# Tuning a nanobody against a DUF2442 protein

The surface this nanobody covers consists mainly of β-strands, where acidic side chains lie among hydrophobic ones, together with the target's C-terminal tail. The target is a DUF2442 domain-containing protein from Thiotrichaceae, possibly a single domain of it. All structures and outcomes here are computed predictions, and none comes from an experiment.

Target sequence: MNSAVNTPWVKPVKVVAHKNYHLDVVMEDEREFCLDLSGLINRRQIFWRLKNSHYFKQVNIDPLGGLCWPEGEDISPEKILHYVVT

Starting nanobody: QVQLVESGGGLVQAGGSLRLSCAVSGRNADAYPVGWFRQAPGKEREFVATIGHFLGRTLYADSVKGRFTISRDTAKNMVFLQMNSLKIEDTALYYCAVLRGYYSRPDEYYSAALYWGQGTQVTVSS

Residues are numbered sequentially along each chain. The binder's CDR1 loop lies by target C34 and V85, CDR2 covers the strands around target V26 and E32, and CDR3 reaches both target R31 to F33 and the tail. Each mutant is built on and compared with the baseline, the best design so far.

## 1. D30S+A31S

Introducing D30S+A31S is predicted to lower binding. In CDR1, D30 grazes target H18 and K19, whereas S30 finds no lasting partner. S31 rests against target C34 as alanine does, but binder N28 loses its hydrogen bond to target N20. These losses may explain the decline, and neither mutation is kept.

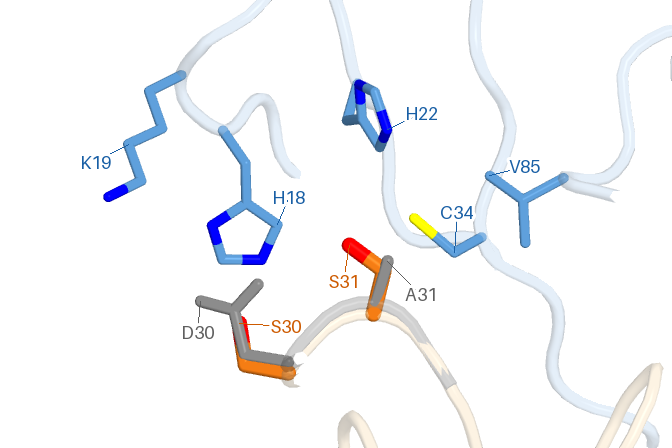
D30S+A31S near target H18, K19 and C34, with old side chains in gray, new ones in orange and target residues in blue. Only one of the repeated predictions is pictured each time, with dashes for its possible hydrogen bonds; the description keeps to bonds found in a majority of the models.

## 2. Y102R

Here is what Y102R does: it sharply lowers predicted affinity. Y102 in CDR3 lies against target E32, and their backbones share a hydrogen bond. The mutant cannot be placed reliably on the target. Arginine has the same backbone groups, so the aromatic side chain probably helps hold this pairing in position. Y102 stays.

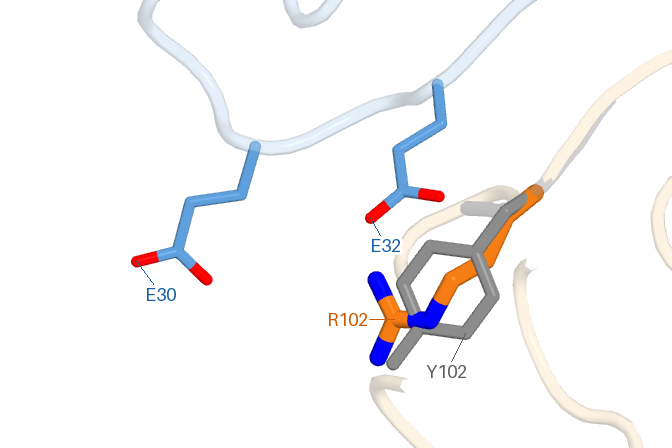
Y102R beside target E30 and E32.

## 3. F54R+L114N

If F54R+L114N is introduced, the predicted verdict is much weaker binding. F54 in CDR2 nestles among target K14, V16, D24 and V26, while L114 in CDR3 meets target T86. No dependable complex emerges, and the pair is dropped. Putting a positive charge beside valines and a lysine looks costly, though losing the leucine may also contribute.

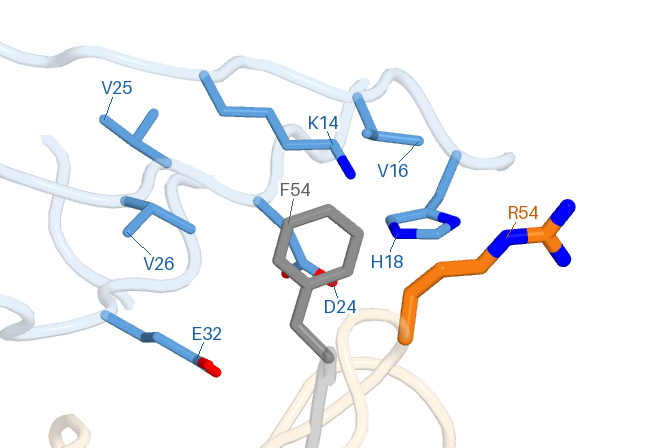
F54R among target K14, V16, D24 and V26.

## 4. A31V+Y32F

A31V+Y32F is computed as likely to bind more tightly than the baseline. In CDR1, V31 keeps alanine's contact with target C34 and also reaches target V85. F32 stays against V85 but lacks tyrosine's hydrogen bond to the target T86 backbone. Hydrogen bonds from binder N28 to target N20 and binder Y115 to target T86 also disappear. Added hydrophobic contact plausibly outweighs these losses, and the pair becomes the baseline.

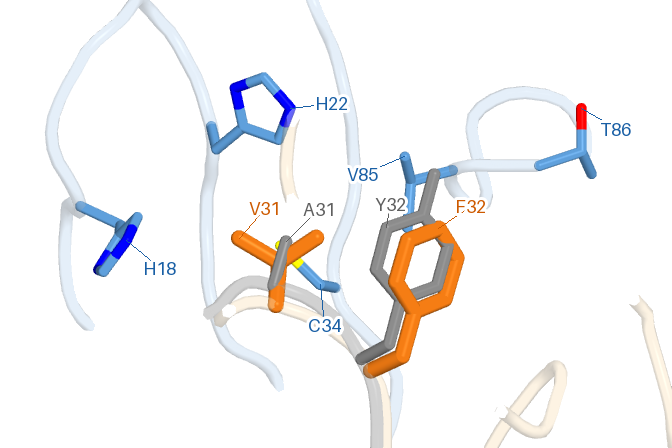
A31V+Y32F with target C34, V85 and T86.

## 5. V31T+R57F

Once V31T+R57F is in place, the binder is expected to hold far more loosely. Threonine adds a hydroxyl where V31 touches target C34 and V85. In CDR2, R57 forms salt bridges with target E30 and E32 and a hydrogen bond to the E30 backbone, none of which a phenyl ring can supply. The mutant's placement is uncertain, either mutation could be responsible, and both are discarded.

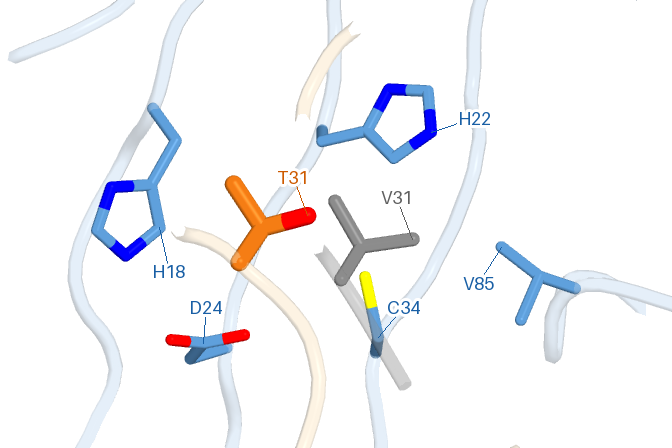
V31T near target H22, C34 and V85.

## 6. F32Y+R57E

The prediction for F32Y+R57E is a large setback. F32Y restores the original tyrosine beside target V85, while R57E puts a negative charge where arginine pairs with target E30 and E32. Repulsion is the likelier cause, but the mutations come together and yield no trustworthy bound structure. The baseline holds.

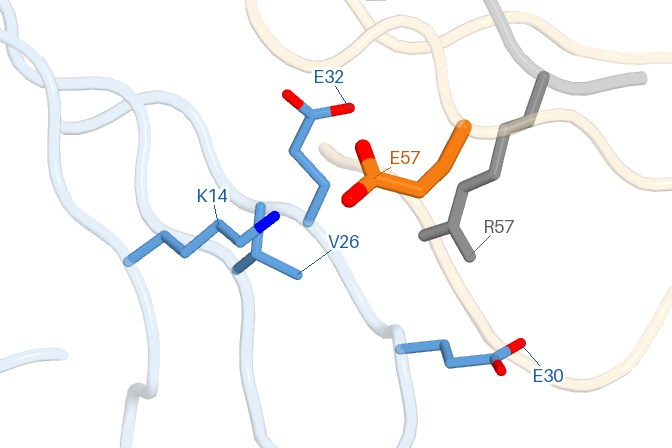
R57E near target V26, E30 and E32.

## 7. R57Q

Introducing R57Q is predicted to weaken binding greatly. Glutamine can donate hydrogen bonds but cannot replace arginine's salt bridges to target E30 and E32, and the binder finds no well-defined position. This single mutation suggests that polarity without charge is insufficient here. R57 is retained.

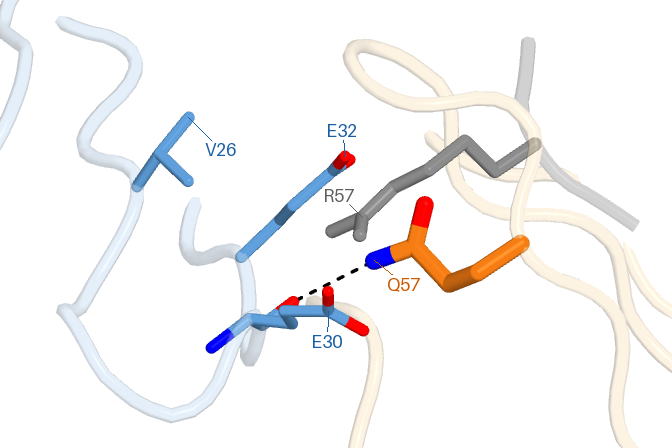
R57Q beside target V26, E30 and E32.

## 8. R27T+R100W

What R27T+R100W does is cut predicted affinity steeply. R27 in CDR1 has no persistent partner, whereas R100 in CDR3 leans on target V84 and donates a hydrogen bond to the target L81 backbone. That makes the bulky tryptophan the stronger suspect, though no reliable complex is available to check. Neither mutation goes forward.

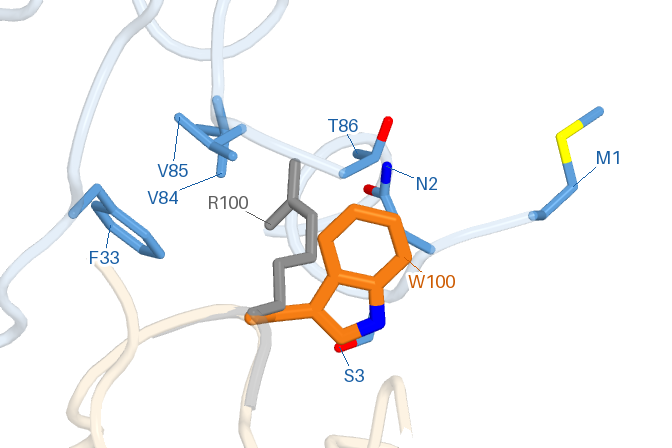
R100W near target N2, F33 and V84.

## 9. R57L

If R57L is introduced, the computed verdict is severe impairment. Leucine still touches target E30, but the salt bridges, the hydrogen bond to E30 and the contact with target E32 are gone. A new backbone hydrogen bond between binder F54 and target E32 does not compensate. Hydrophobic bulk appears to be a poor substitute for charge pairing, so arginine stays.

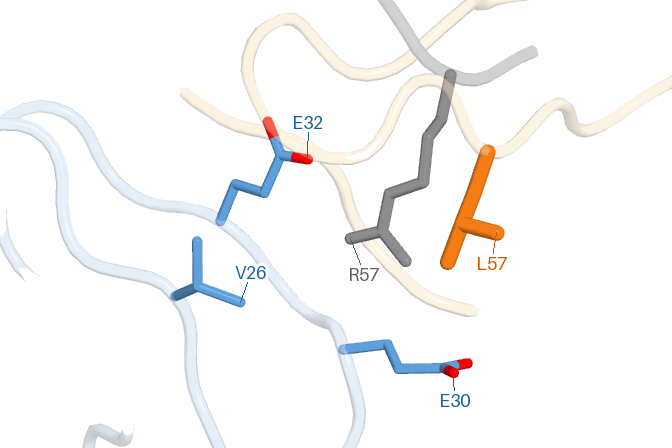
R57L with target V26, E30 and E32.

## 10. S104P

S104P is modelled as a likely tighter binder than the baseline. In CDR3, serine only brushes target D29 and E30, while proline settles against target E30 and R31. Binder Y115 gains contact with target T86, and binder R57 loses some packing against E30 but keeps its salt bridges. Proline may both add contact surface and stiffen the loop in a suitable shape. It joins the baseline.

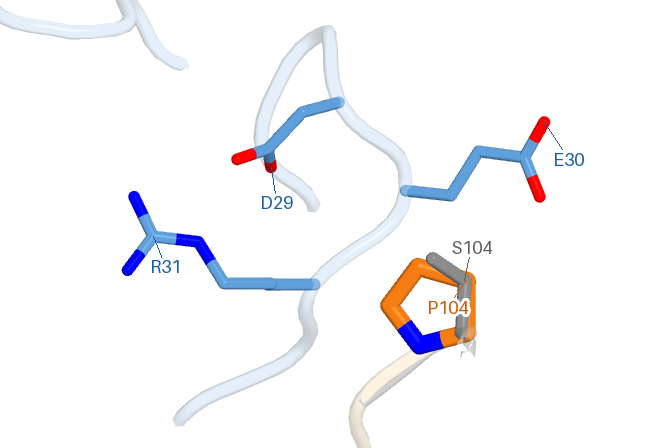
S104P beside target D29, E30 and R31.

## 11. F32L+G101S

Once it carries F32L+G101S, the binder is predicted to bind much more loosely. L32 keeps phenylalanine's contact with target V85 but not T86. In CDR3, S101 presses on target F33, which glycine only skims, and binder Y103 loses its hold there.

Binder V31 and Y115 also part from the target's tail. New contacts appear, from binder N28 to target V85 and binder V31 to target H18, plus a salt bridge from binder R27 to target D36. They seem not to repay the disruption, and the pair is dropped.

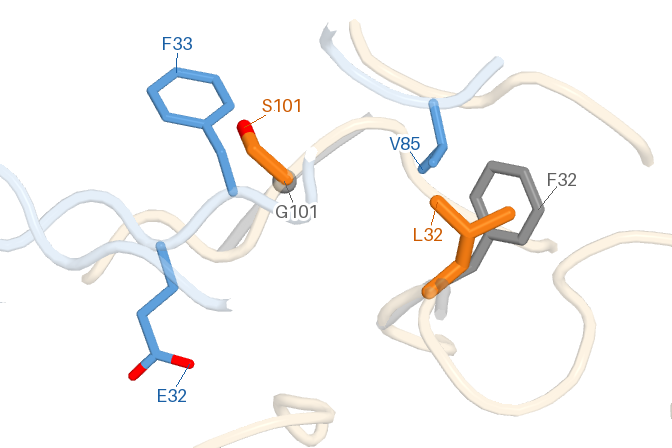
F32L+G101S near target E32, F33 and V85, with the old binder laid onto the new pose.

## 12. N28V+P104K

In summary, N28V+P104K is a major predicted setback. N28 in CDR1 lightly touches target H22 and V85, and valine makes no stable contact. K104 keeps proline's contact with target E30 but not R31, and binder R100 slips off target V84. Losing proline's rigidity, or placing lysine near an arginine, may matter, though N28V could share the blame. The baseline is unchanged.

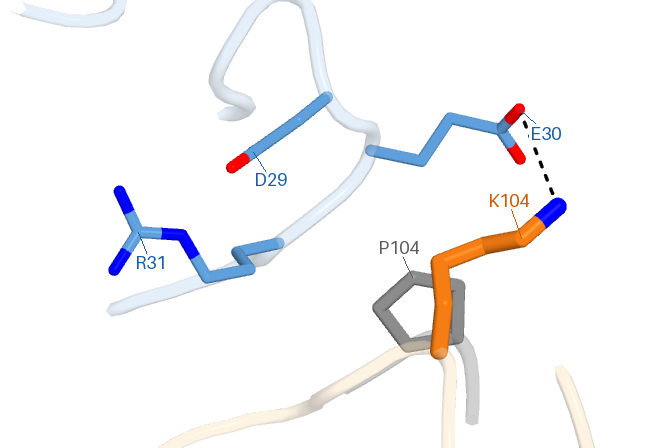
P104K with target D29, E30 and R31.

## 13. F54K+R57N

Introducing F54K+R57N is expected to reduce binding drastically. CDR2 gives up both the ring that covers target V16 and V26 and the charge that pairs with target E30 and E32. No convincing bound arrangement results. This agrees with earlier mutants at these positions, though the two effects cannot be separated. Both mutations are set aside.

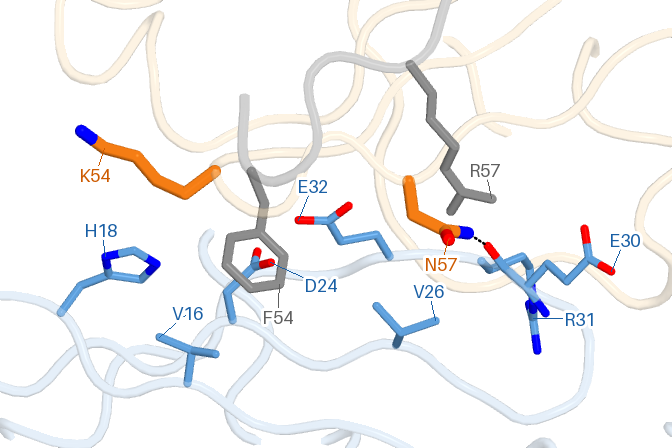
F54K+R57N near target V16, V26, E30 and E32.

## 14. F32Q+L99F

Here is the effect of F32Q+L99F: it raises predicted affinity. Q32 keeps phenylalanine's contact with target V85 but not T86, and CDR3 position 99 has no steady partner before or after. Binder N28 now meets V85 while binder V31 leaves it, and binder R100 gains a hydrogen bond to the target L81 backbone. Direct contacts at the mutated sites do not explain the gain, which may come from subtle loop repositioning. The pair enters the baseline.

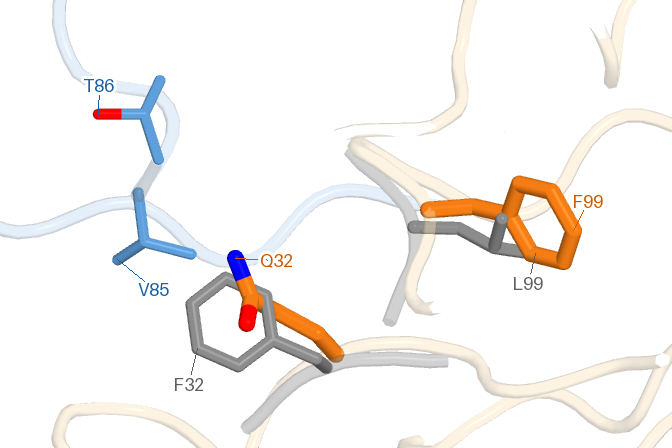
F32Q+L99F with target V85 and T86.

## 15. Y102N+L114P

If Y102N+L114P is introduced, the forecast is heavily impaired binding. Asparagine removes the ring lying on target E32, and proline constrains the backbone where L114 meets target T86. Either could unsettle CDR3, and the mutant's position on the target is unresolved. Neither is kept.

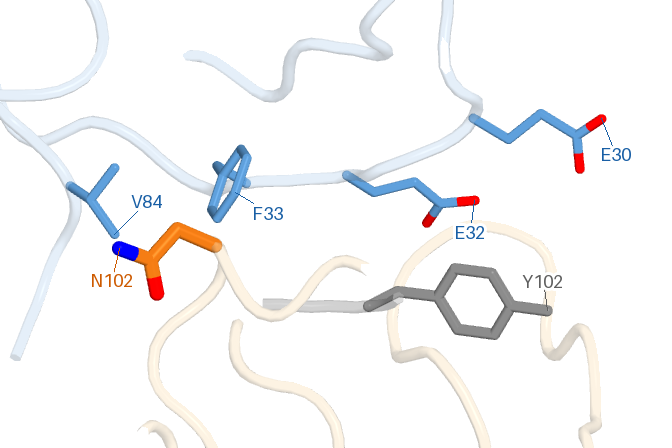
Y102N near target E30, E32 and F33, with the mutant laid onto the earlier design's pose.

## 16. L55D+Y102E

L55D+Y102E is computed as likely far looser than the baseline. L55 in CDR2 and Y102 in CDR3 both rest on target E32, so the mutations would surround a glutamate with more negative charge. Repulsion and lost packing are reasonable inferences, although the complex cannot be modelled with confidence. The baseline stands.

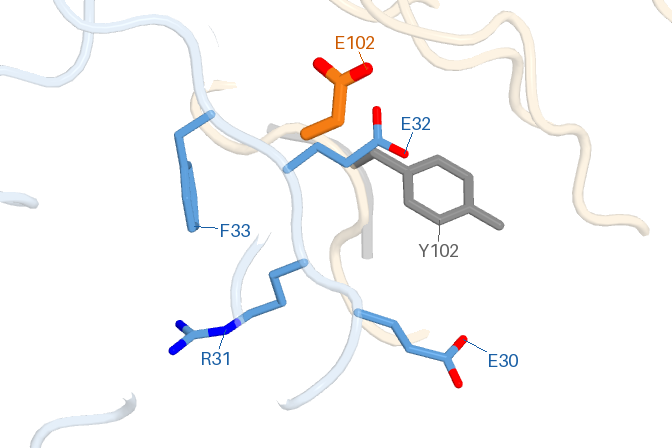
Y102E near target E30, R31 and E32, with the mutant laid onto the earlier design's pose.

## 17. G101S

Once G101S is made alone, the binder is predicted to bind more loosely. Glycine only skims target E32 and F33, while serine sits against F33. As in mutant 11, binder Y103 loses F33 and binder Y115 loses target T86. The hydrogen bond from binder R100 to target L81 also goes. Even a small side chain seems to displace its neighbours here, so glycine stays.

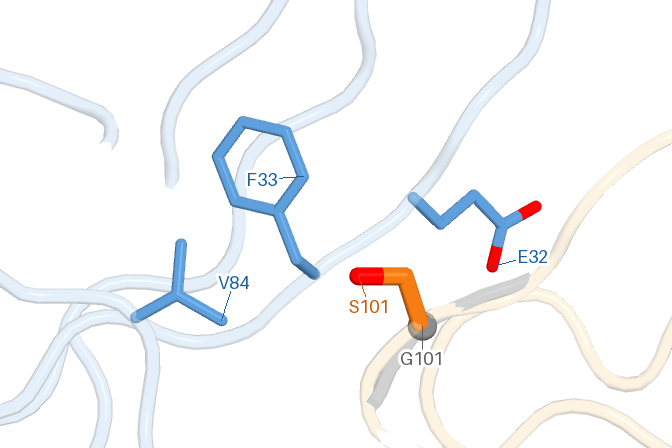
G101S beside target E32, F33 and V84.

## The final design

The best design is mutant 14, which differs from the start by A31V+Y32Q+L99F+S104P. It is predicted to bind far better than the starting nanobody, and its interface is modelled with confidence.

Final sequence: QVQLVESGGGLVQAGGSLRLSCAVSGRNADVQPVGWFRQAPGKEREFVATIGHFLGRTLYADSVKGRFTISRDTAKNMVFLQMNSLKIEDTALYYCAVFRGYYPRPDEYYSAALYWGQGTQVTVSS

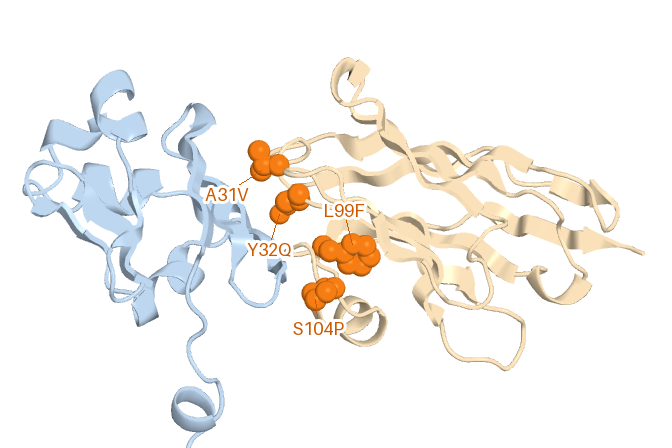
The final complex, with the target in pale blue, the binder in pale orange and side chains that differ from the start as orange spheres.

## What this target wants from a binder

The predictions most clearly favor arginine at binder position 57, paired with target E30 and E32, and tyrosine at 102, lying on E32 with their backbones hydrogen-bonded. They also favor an aromatic ring at binder position 54 over target V16 and V26, and leucines at 55 and 114, although that evidence comes only from paired mutations. Binder H53 bonds to target D24, R100 to the target L81 backbone, and Y103 covers target R31 and F33.

Around this core, the predictions favor proline at binder position 104 and glycine at 101. A small hydrophobic valine at 31, glutamine at 32 and phenylalanine at 99 each belong to a favorable pair, without individual credit. Tyrosine's hydrogen bond at position 32 appears dispensable.

They disfavor neutral replacements for binder R57, acidic side chains facing the target's glutamates, positive charge in place of binder F54, and added bulk at 101 that gains a local contact at its neighbours' expense.